# Fitting a helical minibinder to a phage terminase protein

The target is a marine metagenome protein containing a phage terminase large subunit N-terminal domain, possibly shown here as a single domain: MKTYKQFLYENFPRQLLEASLWDYMYKKNKAIFYRGQSSSGKGMGIGMLGLGIYLTWSESMAQSFAKKQSRGVVQTFKVKRGLKMADNTSNDFAKAMANLGRKPWEWSHSKEFSGFLTGELKQMGYDGAYSDNPAEGIVIFDKKNAKEIK

The starting binder is a 94-residue miniprotein: SEERRQQLAVKFAAAFIIEQIEKDPEIRRIFEGEIGKQKKNGIDPDGFMRFLKEIVRKFPDNLFFIAAADIFRDMNDEARRHLIELLIKFLESQ

The predicted pose of the binder on its target:
Amino acid sequence: MKTYKQFLYENFPRQLLEASLWDYMYKKNKAIFYRGQSSSGKGMGIGMLGLGIYLTWSESMAQSFAKKQSRGVVQTFKVKRGLKMADNTSNDFAKAMANLGRKPWEWSHSKEFSGFLTGELKQMGYDGAYSDNPAEGIVIFDKKNAKEIK
Amino acid sequence: SEERRQQLAVKFAAAFIIEQIEKDPEIRRIFEGEIGKQKKNGIDPDGFMRFLKEIVRKFPDNLFFIAAADIFRDMNDEARRHLIELLIKFLESQ
């Protein structure tokens, strides 16, 4: 029985298999991204991609997140062109995680450790991080690179 | 290019859907039902769009289905048909 990854390798050229969801969605969305958040939540997010502004490329997904919040809202952001984004499966991301010396669940629940991850990735030149898993989203490390437009 | 963008849409939507089919036998059975209709009656992209909307309604917390439905909605007709053909091919290979 073939795994879905093996099926994809057999049915798509390497160029398409290697394309990042970030690059695809940035162009498709014309730099527009969304956040579903409680109306009282204004700060930087803590999570498995680091410390920063957590966004999704899908308005529908942001609406789903907002519905789970007390007085939830969907915010719209324009993300600066040309950002260097770390794939959470990349060697650089793995090196940053190894430097934490902690297990993933410890840093995803701690501002200190999420901030350390962001610091490591920023020293490598990254402006954010992303995952091909839509539930994990993307993060922009610096507020100046993602401006709310509502 | 637009052609490349449509090919990427097919790849990402296929990946999201197929991963869910592999993880959950109930999801697999539901998709087998619709894909069986597509195979027997001919490919019907509008019908598949309605099916994906129903999937999202039935599983409202599954972000993979929300993502796939959003991507499929924005596909041109050729890309939509390509995705359905890939799903037929995948389910037949199982």

The site combines the target's N-terminal helices, including Tyr4, Phe7, Phe12, Leu16 and Tyr24, with a patch around Trp57, Met61 and Pro134. The binder meets it with helices 1, 4 and 5. Every structure and binding outcome here is computed, not measured.

## Helix 1 and its surroundings

Round 1 tries Arg5Ile/Leu8Tyr/Phe16Trp, which is predicted to make the binder hold the target less well. Binder Arg5 packs on target Tyr24, whereas Ile5 only grazes it. Tyr8 keeps the leucine's partners, and Trp16 reaches beyond target Pro134 to Leu21 and Trp57. The broader contact does not pay off, though no single mutation can be blamed.

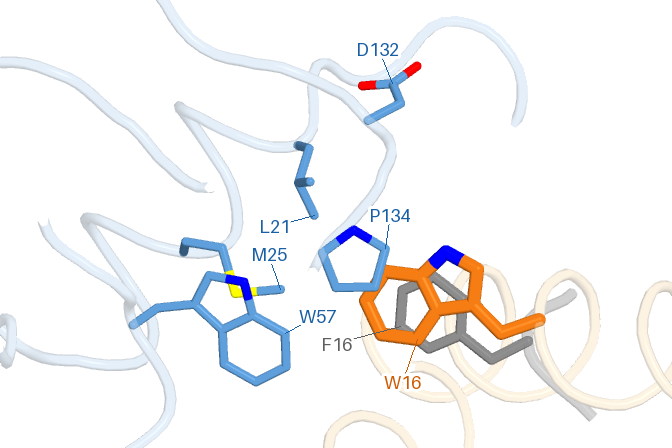
Phe16Trp near target Leu21, Trp57 and Pro134, with the old side chain gray, the new one orange and target residues blue. In every panel, a dashed line is a polar contact in that particular model; only those that persist from model to model count as bonds in the text.

In round 2, the model says Gln94His leaves the interface about as strong as before. The binder's last residue trades a glancing touch on target Lys2 for packing on Phe7. A chain end may be too mobile to profit, and the starting design remains the current lead.

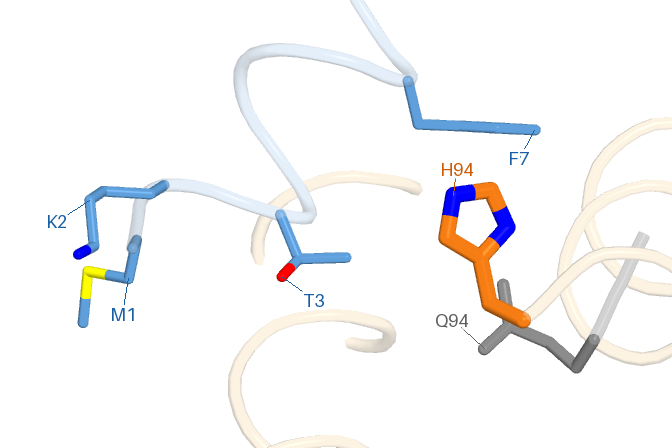
Gln94His with target Lys2, Thr3 and Phe7.

When Phe12Ile/Glu22Gly/Ile66Phe is introduced in round 3, the predicted complex is much weaker. Binder Ile12 still meets target Leu21 and Tyr24, but without an aromatic ring. Gly22 gives up the glutamate's packing and its hydrogen bond to the backbone of target Tyr4, and glycine also tends to destabilize helices. Phe66 adds target Ser64 to its contacts. The losses at 12 and 22 are both plausible causes.

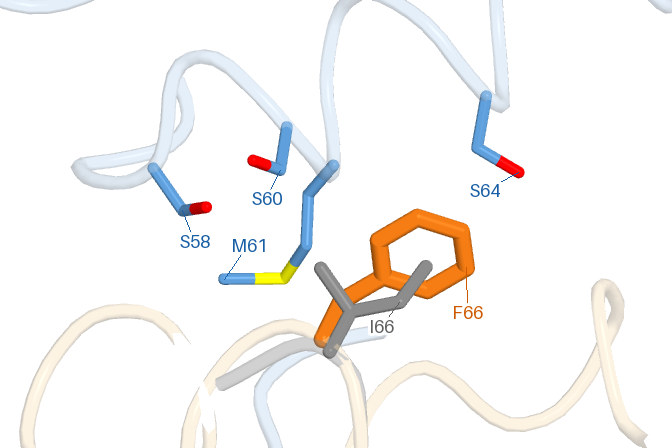
Ile66Phe with target Ser60, Met61 and Ser64.

Against the current lead, round 4's Phe12Gly variant loses heavily on predicted affinity. With the ring that rests on target Leu21 and Tyr24 gone, the model cannot place the binder reliably. This lone mutation suggests that binder Phe12 is an anchor, supplying hydrophobic surface and perhaps helix stability.

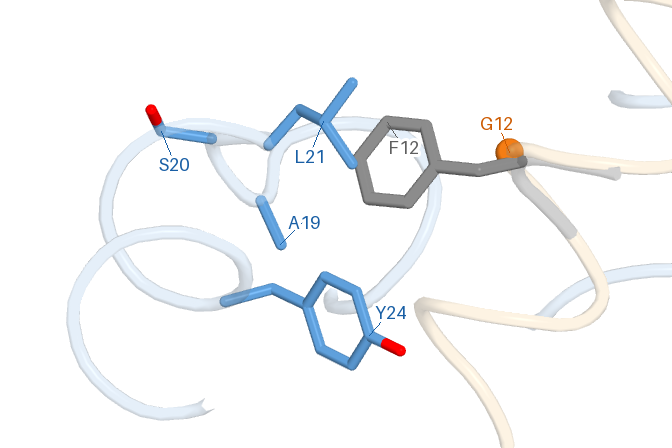
Phe12Gly with target Ala19, Leu21 and Tyr24.

## The edges of the site

Round 5 brings Arg5Asp, which is expected to make the binder grip the target better. Binder Arg5 lies against target Tyr24, while Asp5 forms a salt bridge with target Lys27. Putting a negative charge beside that lysine probably explains the gain, although other contacts shift too, with binder Phe16 moving from target Pro134 to Leu21. This variant becomes the current lead.

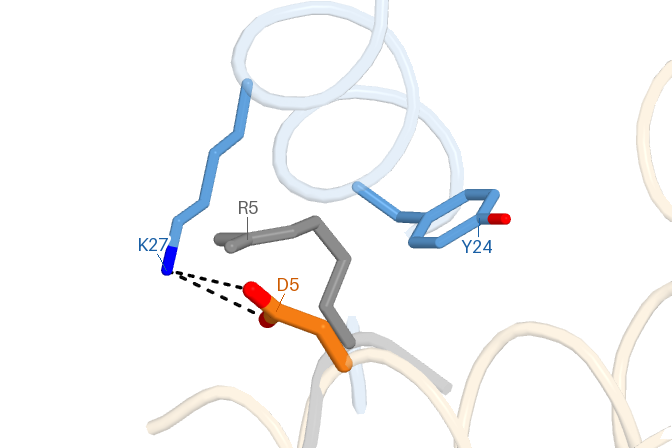
Arg5Asp with target Tyr24 and Lys27.

For round 6, the model finds that Leu63Asn leaves binding essentially intact. Binder Asn63 packs on target Met61, Pro134 and Ala135, just as the leucine does. This helix 4 position apparently accepts a polar side chain of similar size, but the lead stays unchanged.

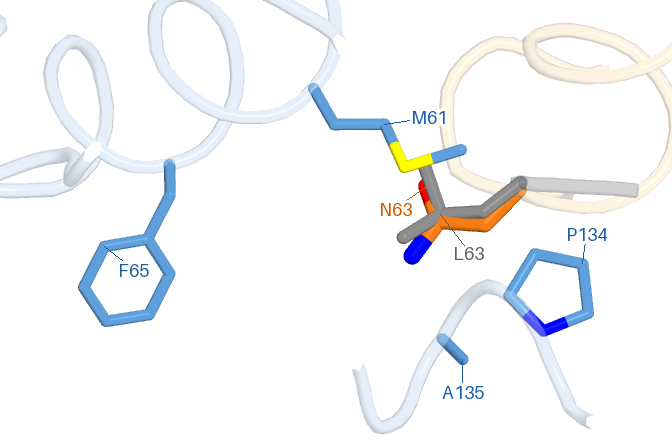
Leu63Asn with target Met61, Pro134 and Ala135.

With Arg4Tyr in round 7, the computed complex is about as tight as before. Binder Arg4 only brushes the target, while the tyrosine settles against target Gln15 and Leu16. Binder Phe16 and Ile71 change contacts as well, so the gain may be offset elsewhere. The mutation is not kept.

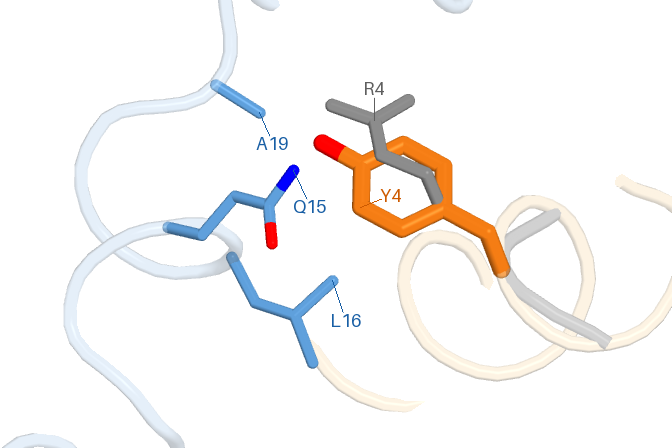
Arg4Tyr with target Gln15, Leu16 and Ala19.

Round 8's Lys11Ile variant ties with the current lead on predicted affinity. Binder Lys11 packs on target Phe12 and hydrogen-bonds to the Leu16 backbone. Isoleucine cannot make that bond but packs on target Phe12, Leu16 and Leu17, while binder Glu19 and Glu22 lose contacts at the target's N-terminus. The trade seems even, and Lys11 stays.

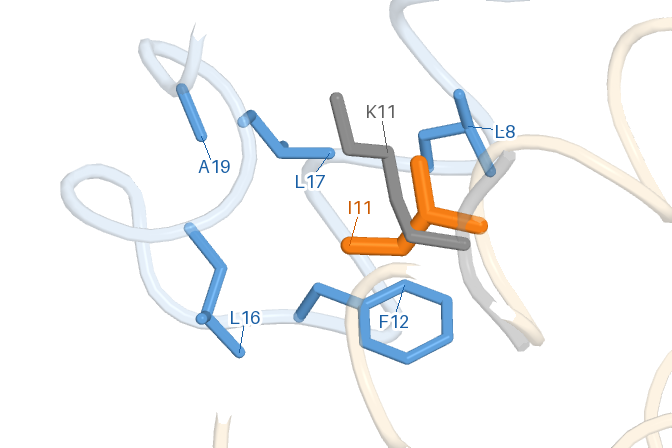
Lys11Ile with target Phe12, Leu16 and Leu17.

## Across helices 1, 4 and 5

In round 9, Phe12Gly/Ala67Leu/Leu86Phe is predicted to make the binder far worse at binding. In the lead, binder Ala67 sits against target Trp57 and Pro134, and binder Leu86 against target Phe7, Asn11 and Phe12. The variant has no dependable placement. Since Phe12Gly does that alone, we learn little about the two larger side chains.

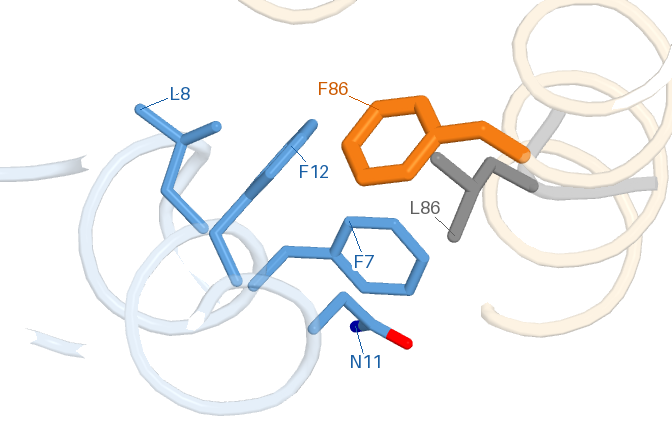
Leu86Phe with target Phe7, Asn11 and Phe12.

The model says round 10's Ala67Ile/Ile71Arg/Lys89Gln greatly weakens the interface. Again, no convincing bound arrangement emerges. Isoleucine may crowd the space binder Ala67 occupies, and arginine puts a charge where binder Ile71 meets target Tyr24 and Met25. Glutamine shortens binder residue 89, whose lysine packs on target Phe7 and hydrogen-bonds to Asn11. Any of these could contribute.

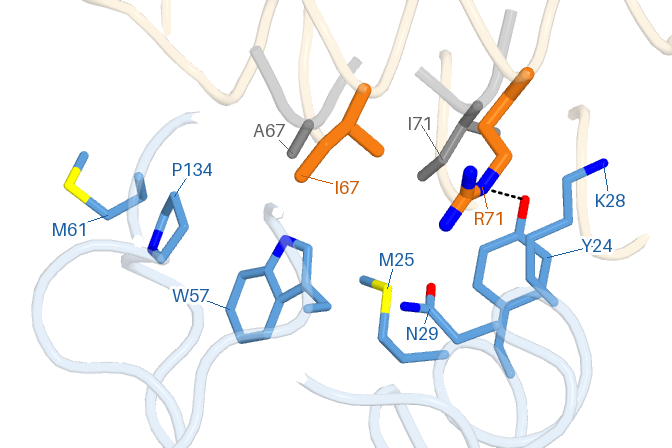
Ile71Arg and Ala67Ile with target Tyr24, Met25, Trp57 and Pro134.

## The target's first helix and the Pro134 loop

When Ile18Leu is introduced in round 11, the modelled complex is tighter. Both binder side chains pack on target Tyr4 and Phe7, but binder Glu19 now hydrogen-bonds to that tyrosine, and binder Phe16 and Ile71 pick up target Pro134 and Trp57, respectively. Leucine branches farther from the backbone and suits helices better, which may help helix 1 settle. It joins Asp5 in the current lead.

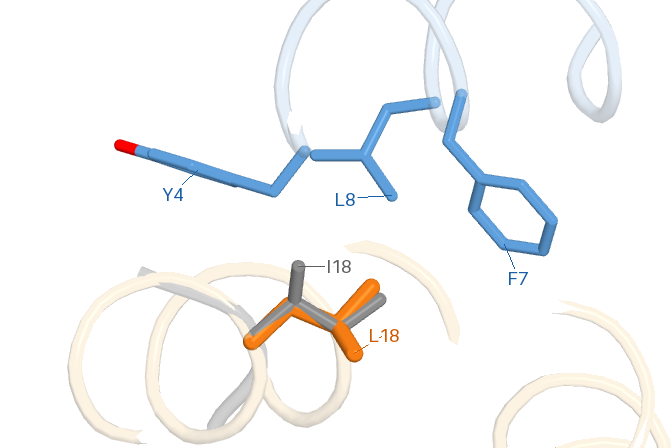
Ile18Leu with target Tyr4, Phe7 and Leu8.

Against that lead, round 12's Ala15Lys/Ile55Lys/Leu63Asn variant wins on predicted affinity. Binder Ala15 hardly reaches the target, whereas Lys15 packs on target Leu8 and forms a salt bridge with Asp132. Binder residue 55, in helix 3, makes no lasting contact in either form. Asn63 gives up packing on target Phe65 and Pro134 but hydrogen-bonds to the Ala135 backbone. Leu63Asn was neutral earlier, making Lys15 an appealing explanation, though it is never tested alone. All three mutations carry forward.

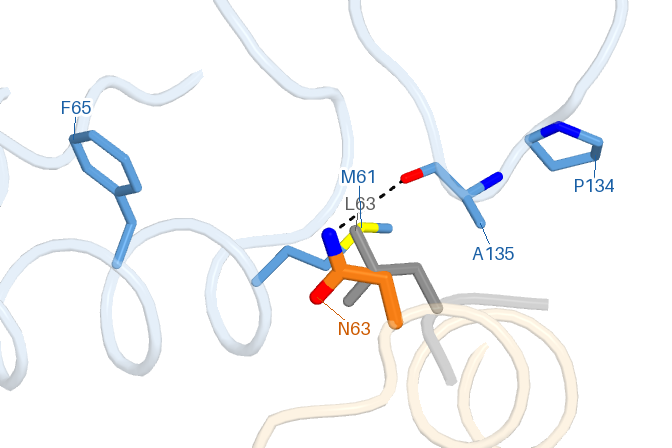
Leu63Asn with target Met61, Phe65, Pro134 and Ala135.

Round 13 tries Phe16Asn/Leu18Ile/Leu86Asp, which is expected to make the binder attach much more weakly. Binder Phe16 spans target Asn133, Pro134 and Ala135, while Asn16 keeps only the proline. Ile18 undoes the gain of round 11. Asp86 retains target Phe7 but loses Asn11 and Phe12, and a charge probably sits poorly among those rings.

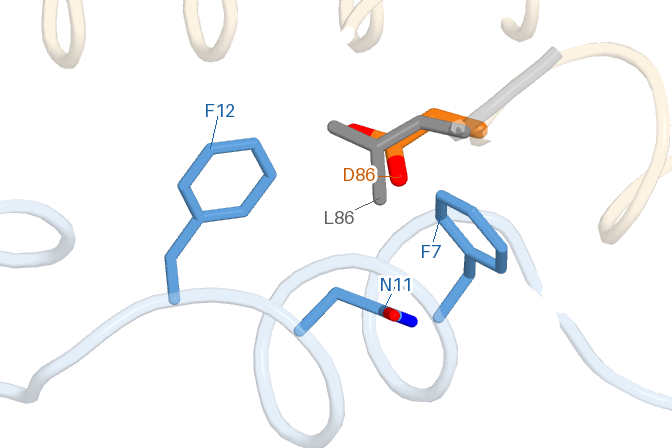
Leu86Asp with target Phe7, Asn11 and Phe12.

In round 14, the model says Leu18Phe/Phe64Tyr/Leu86Arg weakens the interface. Binder Phe18 keeps target Phe7 but loses Tyr4, and binder Arg86 retains only target Phe12. Binder residue 64 skims target Ala135 with either ring. The thinner packing at 18 and 86 is the likelier cause, though their effects cannot be separated.

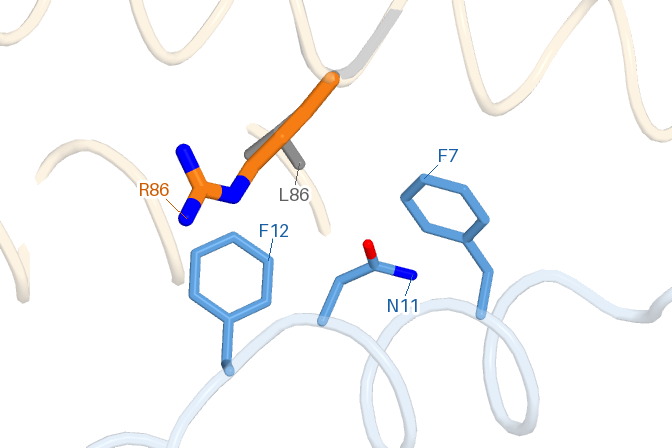
Leu86Arg with target Phe7, Asn11 and Phe12.

With Arg4Tyr/Phe16His/Phe90Tyr in round 15, the predicted complex is about equally tight. Binder Tyr4 again packs on target Gln15 and Leu16, His16 touches only target Pro134, and Tyr90 keeps the phenylalanine's contacts with target Tyr4 and Phe7. These swaps may each be mild, or may cancel out. The lead stands.

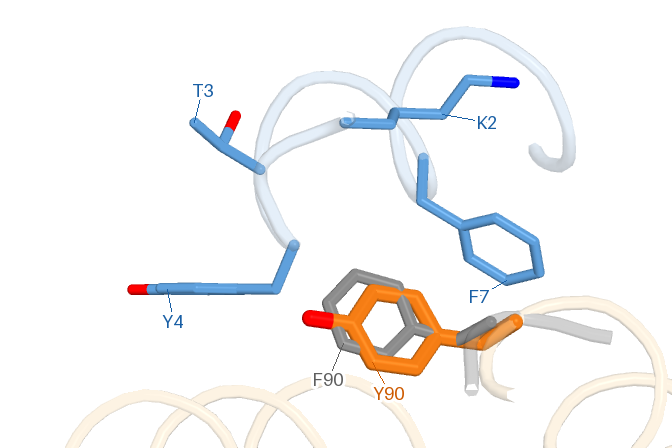
Phe90Tyr with target Tyr4 and Phe7.

## What this target wants

The best design comes from round 12 and carries Arg5Asp/Ala15Lys/Ile18Leu/Ile55Lys/Leu63Asn. Its interface is modelled with confidence, and it is predicted to bind far better than the starting design.

Its sequence is: SEERDQQLAVKFAAKFILEQIEKDPEIRRIFEGEIGKQKKNGIDPDGFMRFLKEKVRKFPDNNFFIAAADIFRDMNDEARRHLIELLIKFLESQ

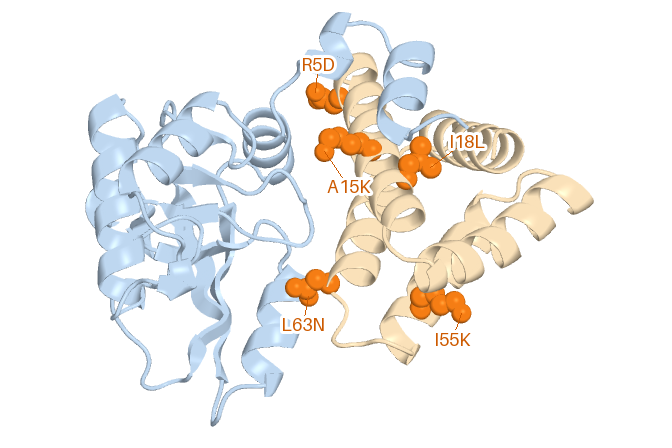
The final complex, with the target pale blue, the binder pale orange and side chains that differ from the start as orange spheres.

The predictions favor a hydrophobic center, with binder Phe12 against target Leu21 and Tyr24, and binder Leu18 against target Tyr4 and Phe7. Evidence from combined mutations also supports keeping binder Leu86 on the target's first helix, a ring at 16 by the Pro134 loop, and small Ala67 and nonpolar Ile71 near target Pro134 and Trp57.

Around that center, they favor complementary charges: binder Asp5 for target Lys27 and, less certainly, binder Lys15 for target Asp132. The final model also retains salt bridges from binder Asp61 and Asp74 to target Lys68 and Lys28, and a hydrogen bond from binder Glu22 to the target backbone. Binder positions 4, 11, 63 and 94 tolerate the alternatives tried.

Above all, the predictions argue against stripping the side chain from binder position 12. More tentatively, they discourage charges at 71 or 86, extra bulk at 18 or 67, and glycine at 22.